A glutamine on a helix of archaeal peptidyl-tRNA hydrolase sits between two loops of a nanobody. It belongs to a site that also offers several isoleucines, an exposed strand edge and a tryptophan beside a glutamate.

Target sequence: MNSADDEIKFVVVVRKDLGMGVGKIAGQVGHACSTVVWENPDRVANWFKYGNQKKAILKVQSESELIEIIKKAQAYGIITTIIRDAGKTQIEPNTMTCCGFGPDYSTKLDRLTGHLKLL

Starting nanobody, numbered sequentially rather than by an antibody scheme: EVQLVESGGGLVQPGGSLRLSCAASGRTSNIESMAWFRQAPGQEREFVAGIDLLFGNTLYADSVRGRFTNSRDNSKNTLYLQMNSLRAEDTAVYYCAATFTLLSTEEQFRSNMRYWGQGTLVTVSS

In silico complex, binder last:
């Protein structure tokens, strides 16, 4: 199933086009991580045990770009955690701000997000 | 929080139809996936049908495929389960469930539901 070098990671893709400040981005990424842990503890156990909680934080420049990645993730069976803003600051309520993919094997996630740049 | 309230259960003859409804309230904008489960007396709760709320893709357990249809209204706050060609083995309490994660496989639906309704009883008996 796995190669000896295939690691488990969690990928978060952030909408840079929204112009969020550093603290807001950190908070939204934190929401993605805490949500995936809370929703499926068994899944994250392997990420903790074998993956060292490895994370990659990437960026896109539009909602449509992010949605295309989410559609591909669904086709690949990769769990997706969508984070939407509550509407208390800077941007409209329910705006998709970032999305977490996995945790899953790095080779599988790279097929999905390997073309994206680091935040 | 999210609250889910099922309705539409009742007594129906074999071969009949029922339509279940699940009204969602609270933090409904965060819901990304919803599903129907059922539990017969003495049995474990089992997956019936799922839907993602972003793309509208639906998934059905083999036991109900072709007979049940999962759908939602335009407001996206109400999930429906149209049940046709009902059989005695469909007798169960039916539960609506929701989660904030976008899901795509039956195993993911079974493992990732966060919020649950109280259930509505469907009895199929002659």
């Amino acid at each position: 199933m796995n190669s000896a070098d295939d690691e488990i990671k969690f990928v978060v893709v952030v909408r840079k086009d929204l112009g969020m400040g550093v603290g807001k981005i950190a908070g939204q990424v934190g929401h993605a991580c805490s949500t995936v842990v809370w929703e499926n503890p068994d899944r994250v156990a392997n990420w903790f045990k074998y993956g060292n909680q490895k994370k990659a934080i990437l960026k896109v420049q539009s909602e449509s770009e992010l949605i295309e990645i989410i559609k591909k993730a669904q086709a690949y069976g990769i769990i997706t955690t969508i984070i939407r803003d509550a509407g208390k600051t800077q941007i409209e309520p329910n705006t998709m701000t970032c999305c977490g993919f996995g945790p899953d094997y790095s080779t599988k996630l790279d097929r999905l997000t390997g073309h994206l740049k680091l935040l | 929080e999210v609250q889910l309230v099922e309705s539409g259960g009742g007594l129906v003859q074999p071969g009949g139809s029922l339509r279940l409804s699940c009204a969602a309230s609270g933090r409904t904008s965060n819901i990304e996936s919803m599903a129907w489960f059922r539990q017969a007396p003495g049995q474990e709760r089992e997956f019936v049908a799922g839907i993602d709320l972003l793309f509208g893709n639906t998934l059905y357990a083999d036991s109900v495929r072709g007979r049940f249809t999962n759908s939602r209204d335009n407001s996206k706050n109400t999930l429906y389960l149209q049940m046709n060609s009902l059989r005695a083995e469909d007798t169960a309490v039916y539960y609506c469930a929701a989660t904030f994660t976008l899901l795509s496989t039956e195993e993911q639906f079974r493992s990732n539901m966060r919020y649950w309704g109280q259930g509505t009883l469907v009895t199929v008996s002659s």

Every structure and outcome here is computed, with no binding measured in a laboratory.

That glutamine, the target's Gln74, meets the binder's CDR2 and CDR3. CDR3 also reaches the target's strand at Thr80 and its Trp38 and Glu39, while Glu32 in CDR1 forms a salt bridge with the target's Arg84. Each step mutates the template, the best design so far.

Is L102S likely to strengthen binding? In CDR3, Leu102 packs against the target's Gln74 and Thr80 and shares a backbone hydrogen bond with Thr80. No, it probably weakens binding greatly, and the variant has no reliable placement on the target. Serine can offer the same backbone bond, so the missing nonpolar bulk is the likely cause.

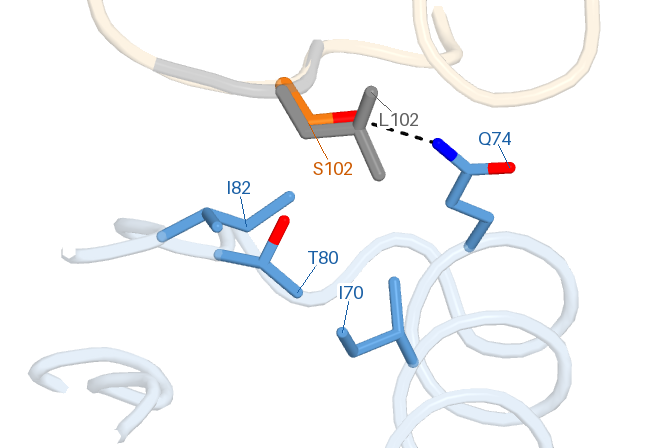
L102S beside Ile70, Gln74, Thr80 and Ile82, with the old side chain gray, the new one orange and target residues blue. The close-ups each come from a single predicted structure, whose polar contacts are dashed; the text goes by what most predictions agree on, which may be fewer bonds.

Is S104N positive, negative or null for affinity? Ser104 in CDR3 lies against the target's Gln74 and hydrogen-bonds to its backbone. Strongly negative, most likely. Again no trustworthy complex emerges. Asparagine may be too large for a position so near the target's main chain.

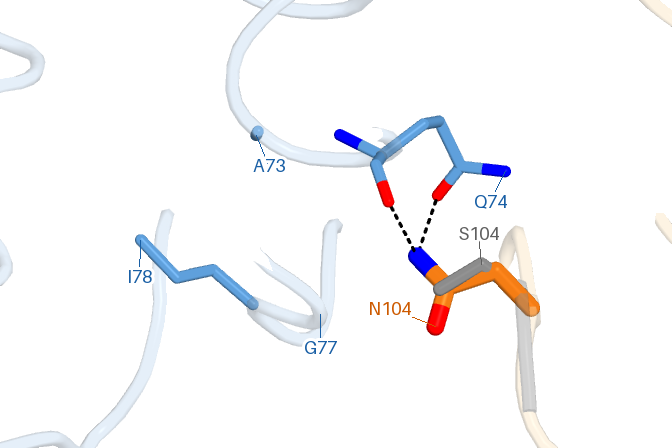
S104N beside the target's Ala73, Gln74, Gly77 and Ile78.

Is binding preserved, improved or reduced following D52T? Asp52 in CDR2 hydrogen-bonds to the target's Gln74. Predicted binding is greatly improved, and this becomes the template. Thr52 only grazes Gln74, and the binder's Asn112 loses its bond to the target's Asn40, but the binder's Leu54 now packs against the target's Ile70. Removing a charge that is costly to bury may let CDR2 settle onto this nonpolar patch.

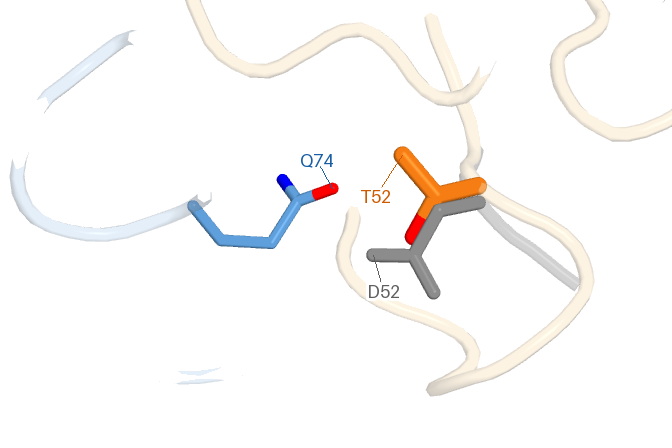
D52T beside the target's Gln74.

Do S104A and N112G together compromise binding? In the template's CDR3, Ser104 rests on the target's Gln74, and Asn112 only brushes Glu39, Asn40, Arg43 and Ile79. No, the pair is a predicted improvement, and both are carried forward. Ala104 packs against Gln74 and Gly77, while Gly112 makes little contact. The binder's Thr101, Thr105 and Ser111 gain contacts with the target's Glu39, Gly77 and Asn40, respectively. Smaller side chains may let the loop sit closer, though neither mutation can be credited alone.

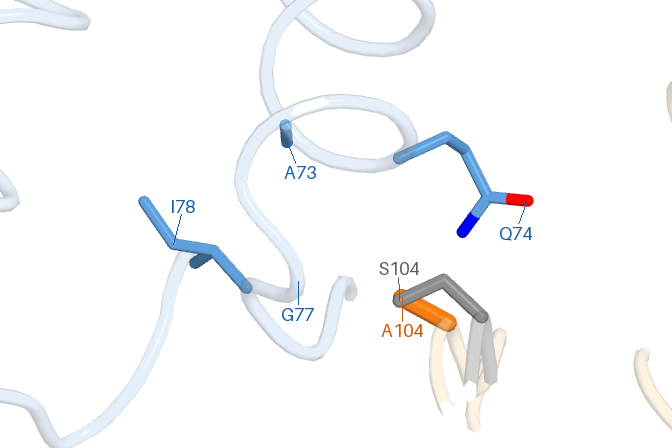
S104A beside the target's Ala73, Gln74, Gly77 and Ile78.

Does a variant with L103W and Y115Q retain, exceed or fall short of the template's binding? In CDR3, Leu103 touches the target's Ile79 and bonds through its backbone to Gln74, and Tyr115 hydrogen-bonds to Glu39. It is predicted to fall far short. Trp103 keeps the leucine's contacts and adds Asn40, but Gln115 scarcely reaches Glu39, and the binder's Phe100 and Thr101 lose contacts with that glutamate. Either the bulky tryptophan or the loss of tyrosine could be unsettling the loop.

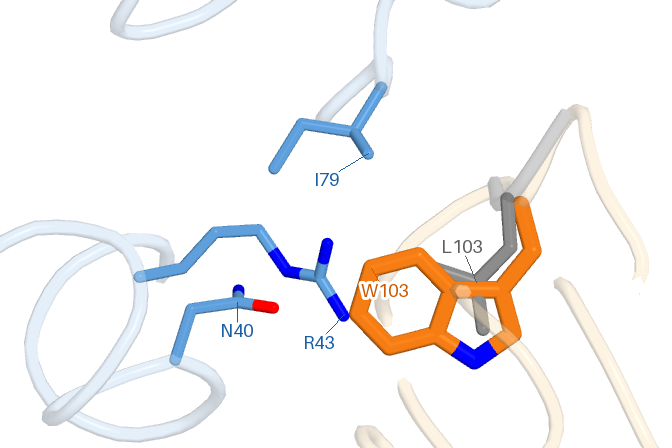
L103W beside the target's Asn40, Arg43 and Ile79.

Does R114L strengthen binding? Arg114 in CDR3 lies against the target's Trp38 and Glu39. No, predicted binding gets much weaker, and the binder's position becomes uncertain. A long, positive side chain suits an aromatic ring next to an acid, and leucine probably lacks both the reach and the charge.

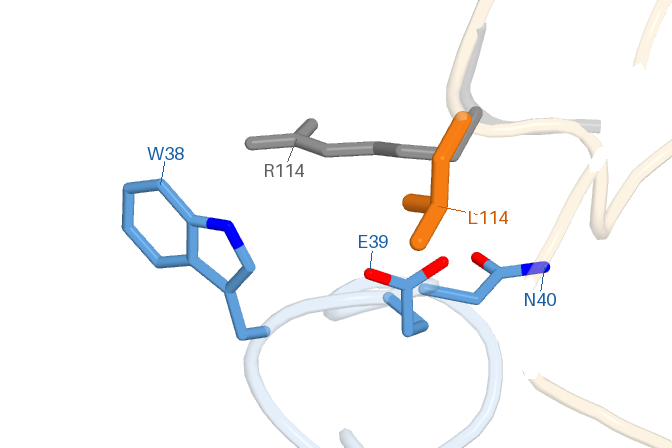
R114L, laid onto the earlier design's pose, beside the target's Trp38, Glu39 and Asn40.

Is L102M likely to strengthen binding? Leu102 still packs against the target's Gln74 and Thr80, with its backbone bonded to Thr80. No, it is probably neutral, and leucine stays. Met102 keeps these contacts and also reaches the target's Ile70. A flexible nonpolar side chain of similar size seems to fill the space equally well.

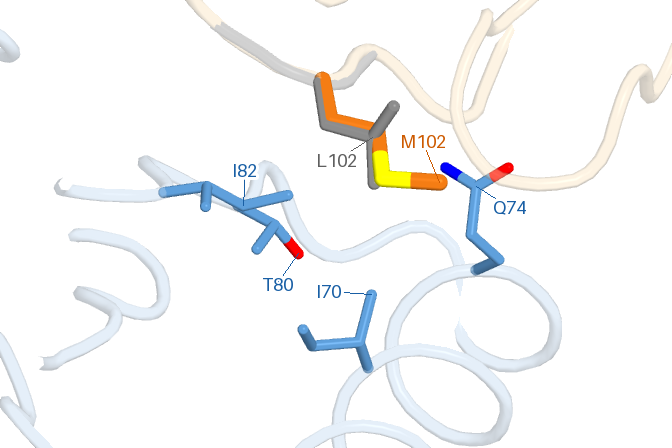
L102M beside the target's Ile70, Gln74, Thr80 and Ile82.

How does G112T rate for affinity: positive, negative or null? Gly112 makes only glancing contact with the target's Asn40 and Arg43. Null, most likely, so the template is unchanged. Thr112 packs against Arg43, and the binder's Glu107 forms a salt bridge with that arginine, while its Ser111 loses a bond to Asn40. The gains and losses may cancel, and glycine does not appear essential here.

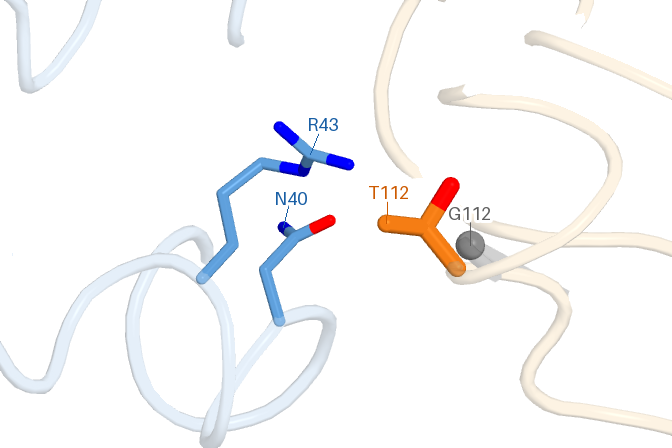
G112T beside the target's Asn40 and Arg43.

Does F100S preserve, improve or reduce binding? Phe100 in CDR3 rests on the target's Glu39 and hydrogen-bonds to it through the backbone. Binding is preserved in the prediction, and the template stands. Ser100 also hydrogen-bonds to Glu39, suggesting that the aromatic ring contributes little that a polar contact cannot replace.

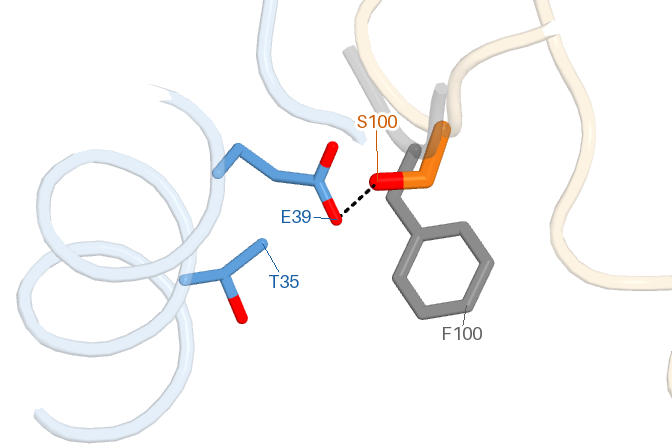
F100S beside the target's Thr35 and Glu39.

Does T99R compromise binding relative to the template? Thr99 in CDR3 hydrogen-bonds to the target's Glu39. Yes, it is predicted to compromise it. Arg99 forms a salt bridge with Glu39 and hydrogen-bonds to its backbone and to Asn40, while the binder's Ser111 loses its bond to Asn40. These contacts do not explain the decline, though fitting in and partly burying a long, charged side chain may cost more than it returns.

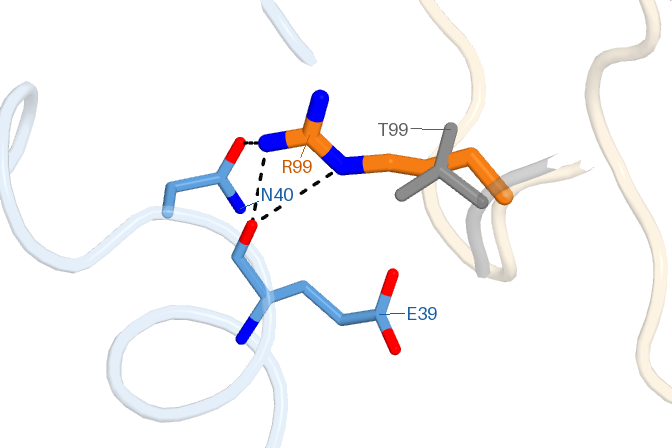
T99R beside the target's Glu39 and Asn40.

Does the T99I variant retain, exceed or fall short of the template's binding? The template still has Thr99 hydrogen-bonded to the target's Glu39. The variant is predicted to exceed it and becomes the new template. Ile99 packs against Glu39 instead. Some neighboring contacts go, while the binder's Thr101, Gly112 and Arg114 gain hydrogen bonds to the target's Asn40, Arg43 and Trp38, respectively. Isoleucine keeps threonine's branched shape, and its nonpolar surface may seat the loop better against the glutamate's carbon chain.

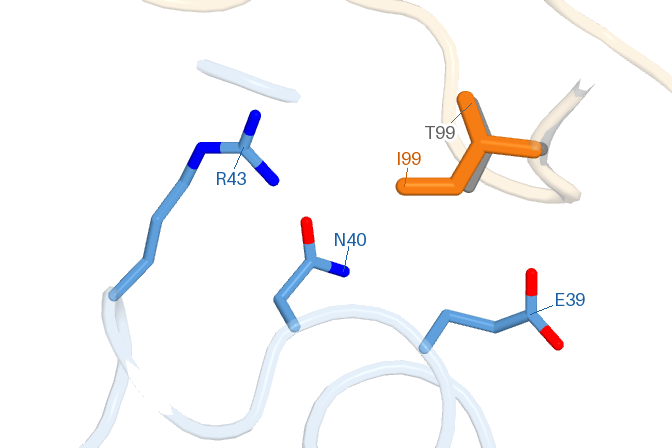
T99I beside the target's Glu39, Asn40 and Arg43.

Does L102F strengthen the binder's hold? Leu102 sits against the target's Gln74 and Thr80, pairing with the Thr80 backbone. No, modelled binding gets much weaker. Phe102 keeps the backbone bond but packs against Ile82 instead, and the binder's Leu103 loses its backbone bond to Gln74. The rigid ring probably fits poorly where leucine and methionine can adapt.

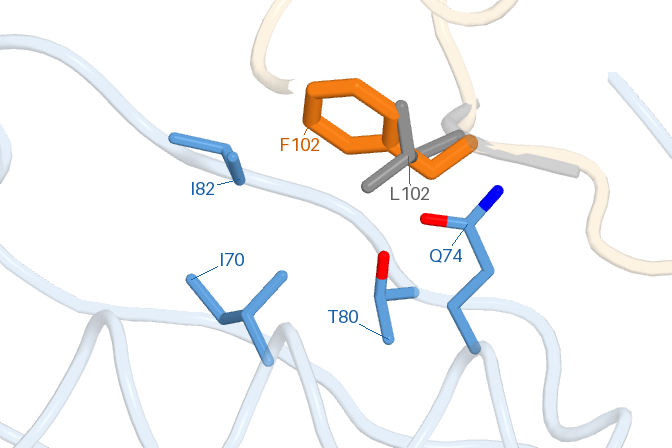
L102F beside the target's Ile70, Gln74, Thr80 and Ile82.

Is R114V likely to strengthen binding? Arg114 packs against the target's Trp38 and Glu39 and now also hydrogen-bonds to the Trp38 backbone. No, it probably weakens binding severely. Val114 touches only Glu39, and the binder's Tyr115 loses its hold on that residue. As with leucine, a shorter, uncharged side chain seems unable to anchor this end of the loop.

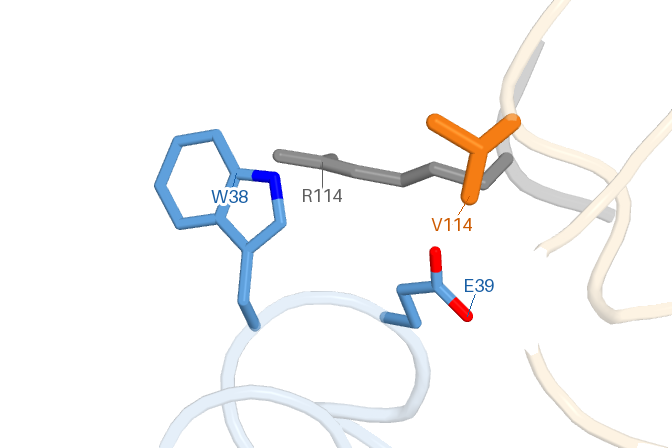
R114V beside the target's Trp38 and Glu39.

Is F100K positive, negative or null for affinity? Phe100 packs against the target's Glu39 and bonds to it through the backbone. Null, most likely, and phenylalanine stays. Lys100 makes the same contacts without forming a salt bridge. With serine also tolerated, side-chain identity appears to matter little here.

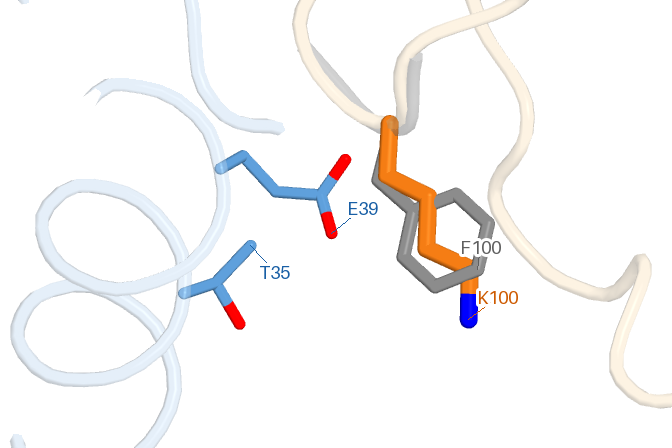
F100K beside the target's Thr35 and Glu39.

Is binding preserved, improved or reduced following F55Y and R114K? Phe55 in CDR2 covers the target's Ile67, Ile70, Lys71 and Gln74, while Arg114 holds Trp38 and Glu39. Predicted binding is reduced. Lys114 reproduces the arginine's contacts, but Tyr55 keeps only Ile70 and Lys71, and the binder's Glu32 and Leu54 stop packing against the target's Ile82 and Ile70. The added hydroxyl may disturb this nonpolar patch, though the lysine could share the blame.

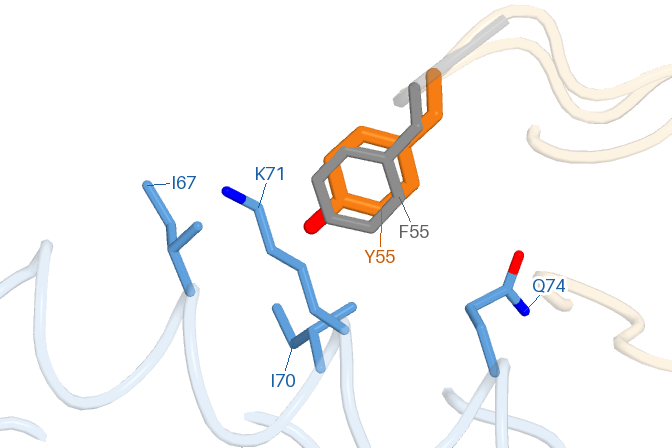
F55Y beside the target's Ile67, Ile70, Lys71 and Gln74.

The best design overall carries D52T, T99I, S104A and N112G. Its modelled interface is confident, and its predicted binding is far better than that of the starting nanobody.

Final sequence: EVQLVESGGGLVQPGGSLRLSCAASGRTSNIESMAWFRQAPGQEREFVAGITLLFGNTLYADSVRGRFTNSRDNSKNTLYLQMNSLRAEDTAVYYCAAIFTLLATEEQFRSGMRYWGQGTLVTVSS

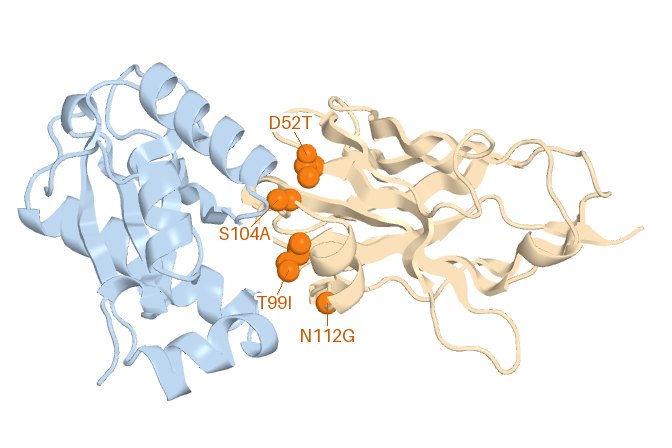
The final complex, with the target pale blue, the binder pale orange and side chains that differ from the start as orange spheres.

The predictions favor a binder anchored by CDR3. Position 102 needs a medium, flexible nonpolar side chain, leucine or methionine, with its backbone paired to the target's Thr80. Position 114 does best with arginine against the target's Trp38 and Glu39, next to the binder's Tyr115. Isoleucine is favored at 99 and a small residue at 104, while 100 and 112 tolerate the alternatives tried. In CDR2, the models favor uncharged threonine at 52, with Leu54 and Phe55 covering the patch around the target's Ile70, and CDR1 keeps its salt bridge from Glu32 to the target's Arg84.

The choices to avoid are serine or phenylalanine at 102, asparagine at 104, arginine at 99, leucine or valine at 114, and the pairs L103W with Y115Q and F55Y with R114K. On this target, a close fit appears to do more for predicted binding than an extra hydrogen bond or salt bridge.